# Editing a nanobody against translation initiation factor IF-1

The target is translation initiation factor IF-1 from Mesangiospermae.

Target sequence: MKEQKIIYEGLITDALPNGMFQVRLDNEDLVLGYISGKIRRSFIRILLGDRVKIEVSRYDSTKGRIIFRLPPKDSKRIKDSKDTKDSKD

Starting nanobody, numbered sequentially along the chain: EVQLVESGGGLVQPGGSLTLSCAASGFTISNYYLAWYRQAPGKKRELVAGVAINGHTTYMDSVKGRFTISRDNAKNSVYLQMNSLRAEDTAVYYCAAFRVTDGGELIDYWGQGTLVTVSS

Modelled complex:
């Protein structure tokens, strides 16, 4: 069996201690994410409500490595709802 | 030697309850994110619930309000209380522990699983 990774896009739905996050993938799967060394070295902050690219093993989808923070696409909706993401921080 | 050992699985009727336990040895859970996963035949393993080092909990949508994860650092154990069980909860349940190193590498430990069968 080959170690293959698939890159998904998803939404940070919960921020956890120690660089860990709950990520809802665009296919609606819920995945435990952790920040990559690249993200850490780049001093990129990942916050609740951010969209990310997450690297997940093809044969082991239990967790994924967050490798990139995506720019927000629909930030207007977030402001209208007083999104809990901002109030959590 | 690092071990996670699950217990408490079994056969239960729909609407019933079970408590799963997971005892860790060879390491201290206090610095680990702890989780329960499950895998039904022909399905991929999925995250059911997790509890962070500060006690923050997360749940998959289908178990919210029915399942409760907890940790007891003094007993080096993690638990899953499962109430209002349904046939779709039938699976092998796995305990897991995760820690991210200073270098950004994931350390993960896994138990061998305990079978939960909800009779239909």

Every structure here, and every gain, loss or unchanged outcome, is a computational estimate rather than a measurement.

## Mutant 1: T58I

Would T58I, in the binder's CDR2, be a predicted gain or loss for binding?

Result: A loss. Threonine lies against target D14 and hydrogen-bonds to target Q22. Isoleucine touches only Q22 and has no hydroxyl to bond with, which may explain the cost. The starting design remains the parent.

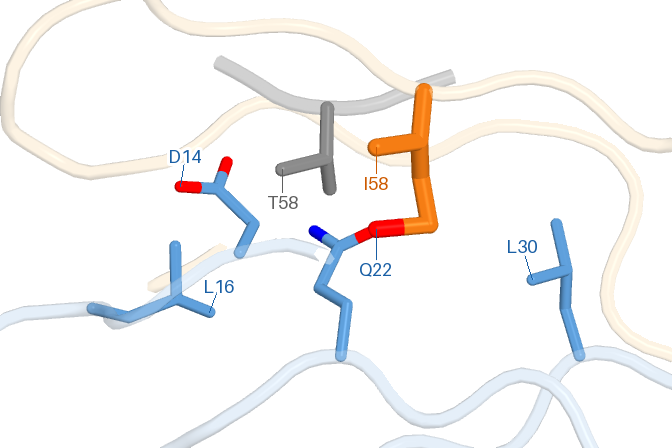
T58I, with the old side chain gray, the new one orange, and target D14, L16, Q22 and L30 blue. Throughout, dashed lines are the polar contacts of just the one model drawn; only those that persist from model to model count as bonds in the text.

## Mutant 2: A52T

Is the CDR2 mutant A52T predicted to be a poorer binder than the parent?

Result: Yes, poorer in the model. Alanine rests on target P17. Threonine also reaches target L16, but binder N54 loses its contact with P17, suggesting that the extra bulk disturbs the loop.

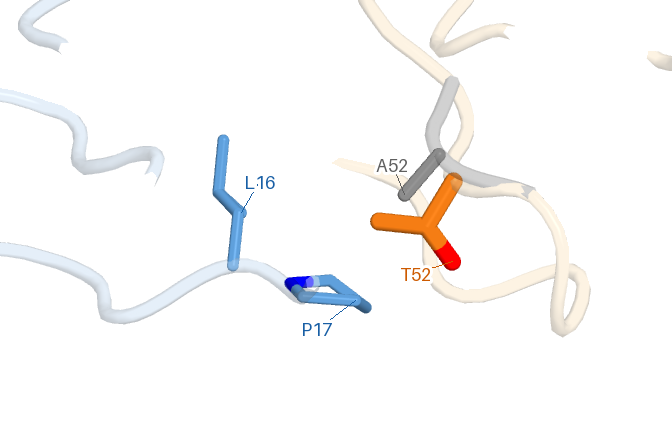
A52T beside target L16 and P17.

## Mutant 3: T58R

True or false: with T58R, the nanobody is no longer predicted to bind as well as the parent.

Result: True, it is expected to bind far less well. Threonine fits against target D14 and Q22, whereas the arginine mutant cannot be placed reliably. The long side chain may be hard to accommodate.

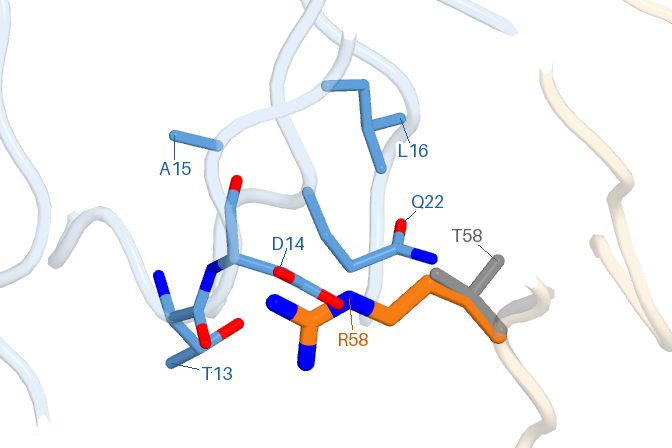
T58R laid onto the parent's pose, with target D14, L16 and Q22.

## Mutant 4: F98P

If F98P were made in CDR3, would you expect a stronger or weaker binder?

Result: Weaker, by prediction. Phenylalanine makes a hydrophobic contact with target L32, and with proline the binding arrangement becomes uncertain. Losing the aromatic ring and constraining the backbone could both contribute.

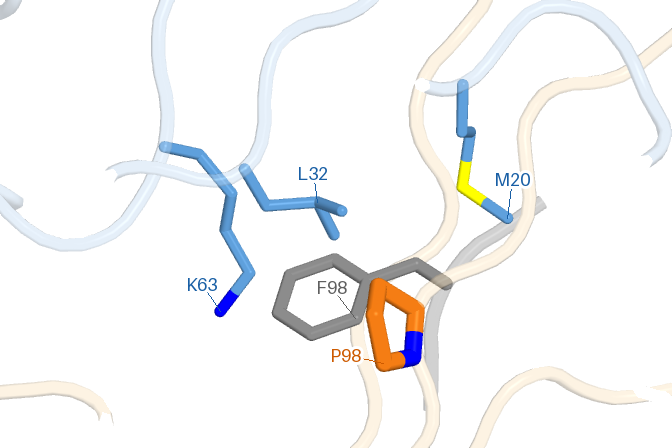
F98P with target M20, L32 and K63.

## Mutant 5: N54F

Does N54F, in CDR2, raise, lower or preserve predicted binding?

Result: Lowers it. Asparagine sits against target P17, while phenylalanine finds no lasting contact. The larger ring seems to give up an interaction without replacing it.

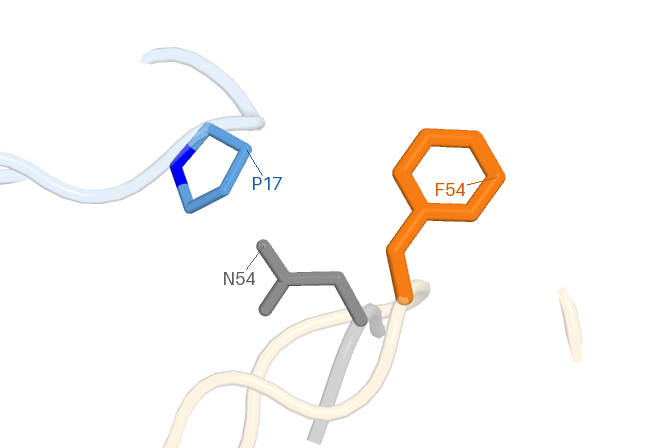
N54F near target P17.

## Mutant 6: G103Y

Would G103Y, in CDR3, be a gain or a loss for modelled binding?

Result: Neither one. Glycine and tyrosine both only graze target G37, so the ring appears to add little at this edge of the interface. The parent keeps glycine.

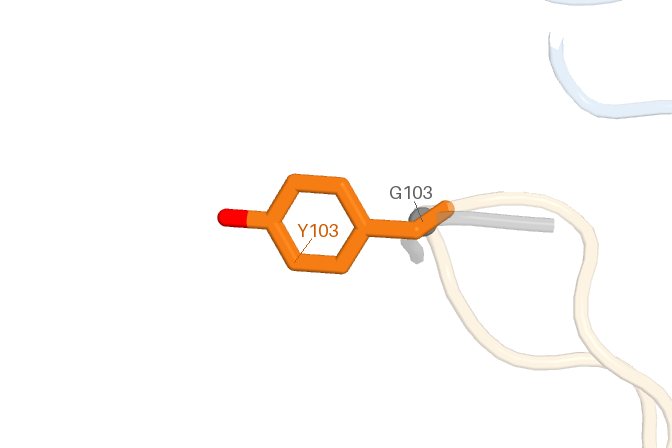
G103Y, with no target residue close enough to draw.

## Mutant 7: D108R

Is the CDR3 mutant D108R expected to bind more poorly than the parent?

Result: Yes, far more poorly in the prediction. Aspartate forms a salt bridge with target K63, and the mutant has no dependable placement. Reversing the charge probably turns attraction to that lysine into repulsion.

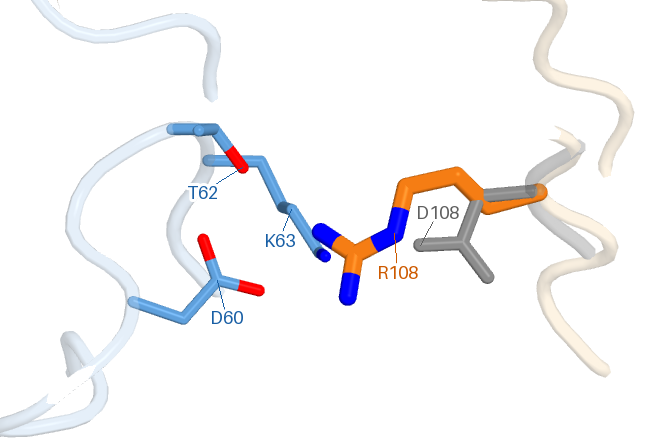
D108R laid onto the parent's pose, with target D60, T62 and K63.

## Mutant 8: I53Q

True or false: with I53Q in CDR2, predicted binding falls below the parent's.

Result: False; it is now predicted to bind better. Isoleucine merely brushes target P17 and N18. Glutamine settles against P17, and binder T58 gains a hydrogen bond to target D14, suggesting a better-seated loop. I53Q is carried forward.

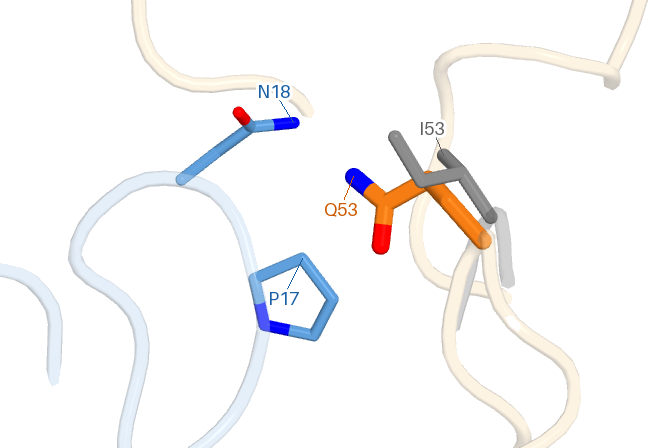
I53Q beside target P17 and N18.

## Mutant 9: Y33L

If Y33L were made in CDR1, would you predict a stronger or weaker binder?

Result: Stronger, as modelled. Tyrosine contacts target L16, M20 and L32, while leucine keeps L16 and M20. Binder T58 also shifts from packing against target Q22 to hydrogen-bonding with it. A smaller, wholly nonpolar side chain may suit this hydrophobic patch. Y33L joins I53Q in the parent.

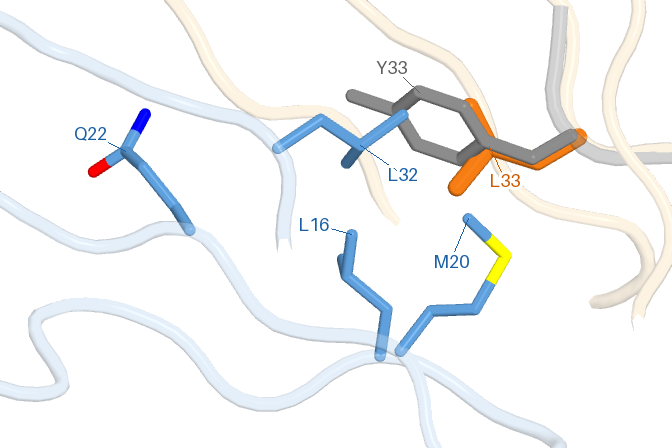
Y33L with target L16, M20, Q22 and L32.

## Mutant 10: T57Y

Does T57Y, in CDR2, raise, lower or preserve computed binding?

Result: Lowers it. Both residues make only glancing contact with target D14, so the contacts do not explain the loss.

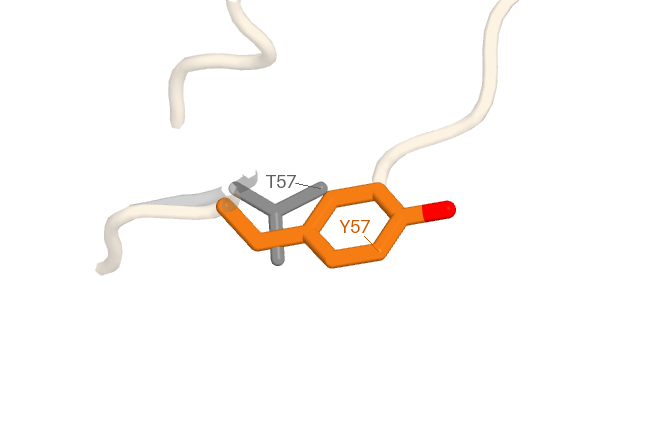
T57Y, with no target residue near enough to show.

## Mutant 11: T58I

In the parent carrying Y33L and I53Q, would T58I be a predicted gain or loss for binding?

Result: A gain. Threonine's hydrogen bonds to target D14 and Q22 give way to isoleucine packing against D14, L16 and Q22, and binder L33 now reaches target L32. The same edit is a loss in the starting design, so the intervening edits may together let isoleucine fit more fully. T58I is carried forward.

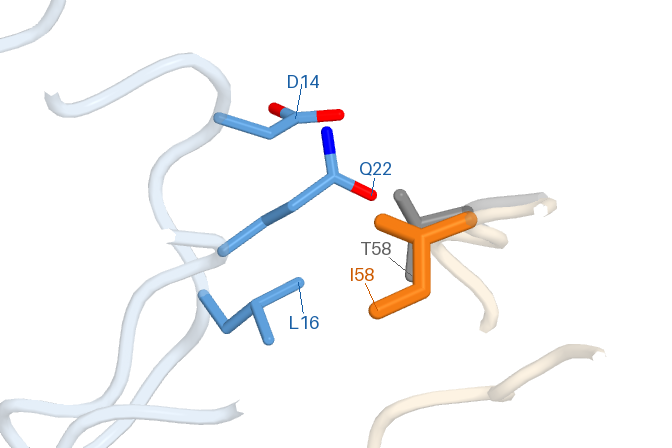
T58I with target D14, L16 and Q22.

## Mutant 12: I58R

Is the I58R mutant a poorer predicted binder than the parent?

Result: Yes, much poorer in the model. Arginine forms a salt bridge with target D14 but gives up isoleucine's contacts with target L16 and Q22. Binder H56 also loses touch with L16. The charge pair apparently cannot repay the lost packing.

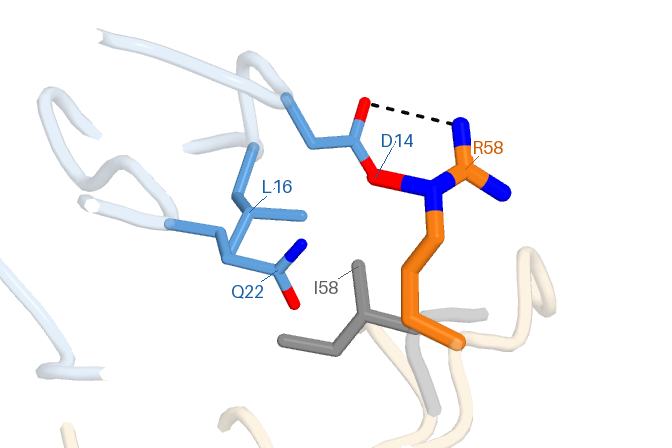
I58R beside target D14, L16 and Q22.

## Mutant 13: A52W

True or false: with A52W, the nanobody is expected to bind less well than the parent.

Result: True, predicted binding drops sharply. Alanine touches only target P17, while tryptophan adds L16 and M20. Binder L47 gains target L32, but binder I58 loses target D14. As with threonine, added bulk seems to unsettle neighbouring contacts.

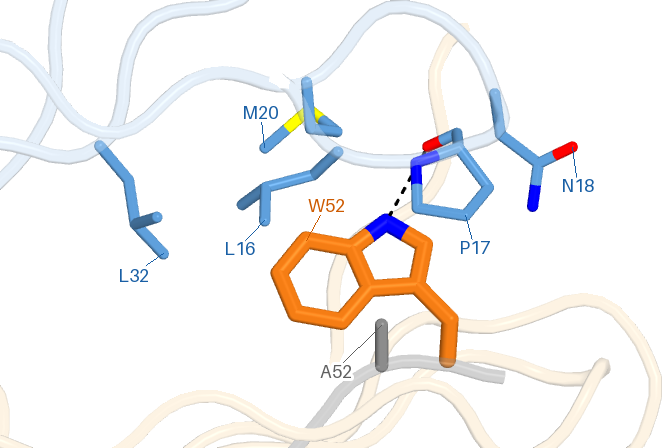
A52W among target L16, P17, N18, M20 and L32.

## Mutant 14: G103W

If G103W were made, would you expect a stronger or weaker binder?

Result: Neither; the prediction is comparable to before. Glycine skims target G37 and R41, and tryptophan skims only G37. This position again seems too peripheral for a ring to matter, and glycine stays.

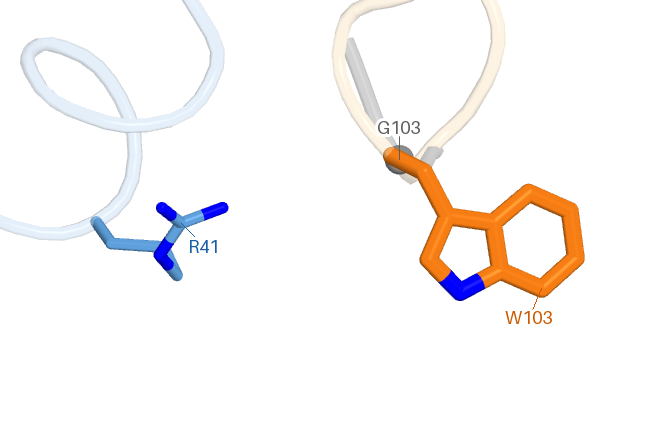
G103W near target R41.

## Mutant 15: L106F

Does L106F, in CDR3, raise, lower or preserve modelled binding?

Result: Lowers it. Leucine lies against target Y34 and K63. Phenylalanine keeps both and adds target M20, so the contacts alone do not account for the decline. The rigid ring may simply fit less well.

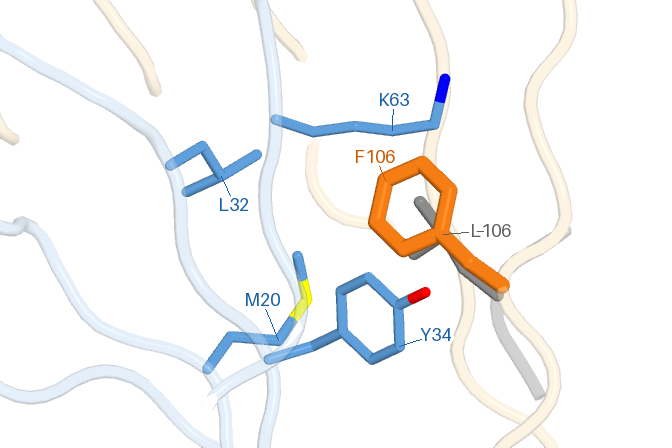
L106F with target M20, Y34 and K63.

## Mutant 16: H56W

Would H56W, in CDR2, be a gain or a loss for predicted binding?

Result: A large loss. Like histidine, tryptophan hydrogen-bonds to target D14 and rests against D14 and L16. These unchanged contacts leave the outcome unexplained, though strain from the larger ring is possible.

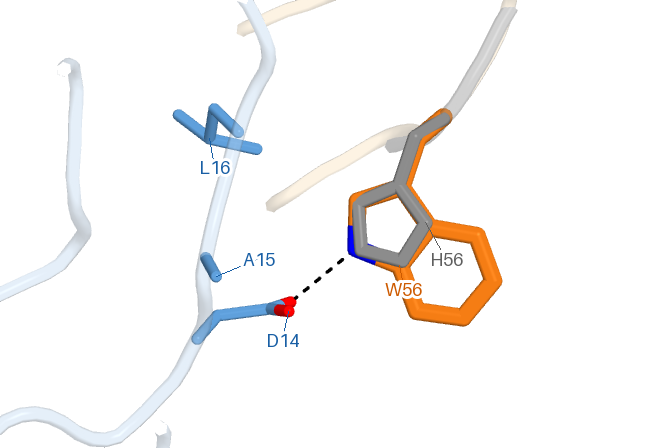
H56W beside target D14, A15 and L16.

## Mutant 17: N54F

Is N54F predicted to give a poorer binder than the present parent, which carries Y33L, I53Q and T58I?

Result: Yes, poorer as computed. Once more, asparagine's contact with target P17 disappears and phenylalanine finds no stable partner. The changed surroundings do not rescue this edit.

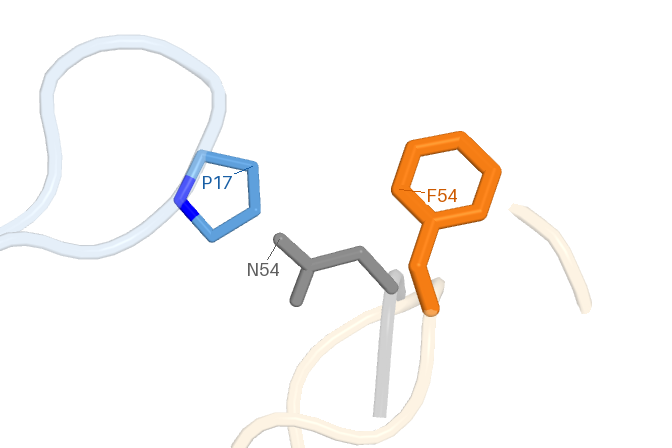
N54F with target P17.

## Mutant 18: H56A

True or false: with H56A, modelled binding falls short of the parent's.

Result: True, it is predicted to bind less well. Alanine loses histidine's hydrogen bond and packing with target D14, and scarcely reaches target L16. Together with H56W, this suggests that both histidine's size and its polarity matter.

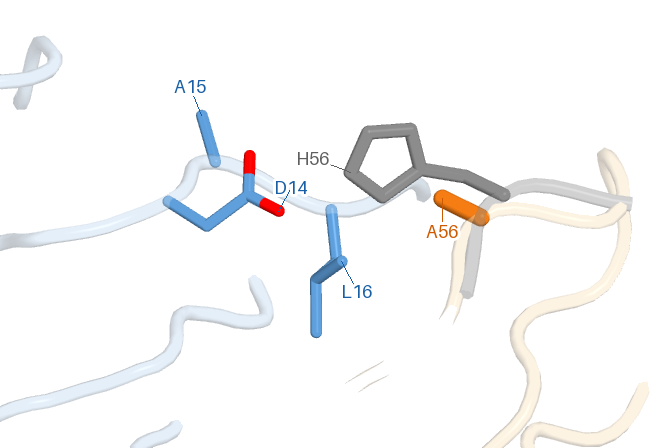
H56A with target D14, A15 and L16.

## The final design

The best design is mutant 11, which carries Y33L, I53Q and T58I. It is predicted to bind far better than the starting nanobody, with a confidently modelled interface.

Final sequence: EVQLVESGGGLVQPGGSLTLSCAASGFTISNYLLAWYRQAPGKKRELVAGVAQNGHTIYMDSVKGRFTISRDNAKNSVYLQMNSLRAEDTAVYYCAAFRVTDGGELIDYWGQGTLVTVSS

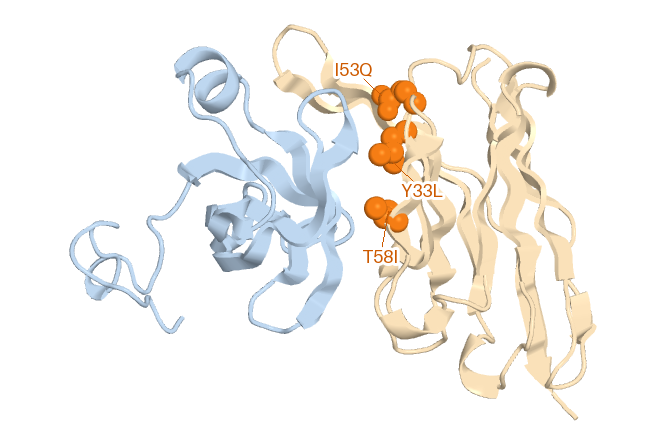
The final complex, with the target pale blue, the binder pale orange and the side chains changed by Y33L, I53Q and T58I as orange spheres.

## What this target wants from a binder

The predictions favor nonpolar cover over target L16, M20, L32 and Y34, supplied by binder L33, F98, V100 and L106. Leucine does better than the aromatic residue tried at both 33 and 106.

Along target D14, L16, P17 and Q22, they favor a closely fitted CDR2: small A52, polar Q53 and N54, and H56 with its hydrogen bond to D14. Isoleucine is preferred at binder position 58 with L33 and Q53 present, though not in the starting design.

They also favor a negative charge at binder position 108, facing target K63. The framework contributes contacts that no edit tests: binder Y37, R45 and W110 meet target T62, while binder K44 and D61 form salt bridges with target D29 and R24, respectively.

In the binder, the predictions argue against arginine at 58 or 108, added bulk at 52, phenylalanine at 54, tryptophan or alanine at 56, tyrosine at 57 and proline at 98. Aromatic rings at 103 bring no benefit. Overall, they favor side chains that fit alongside their neighbours over those that merely reach more of the target.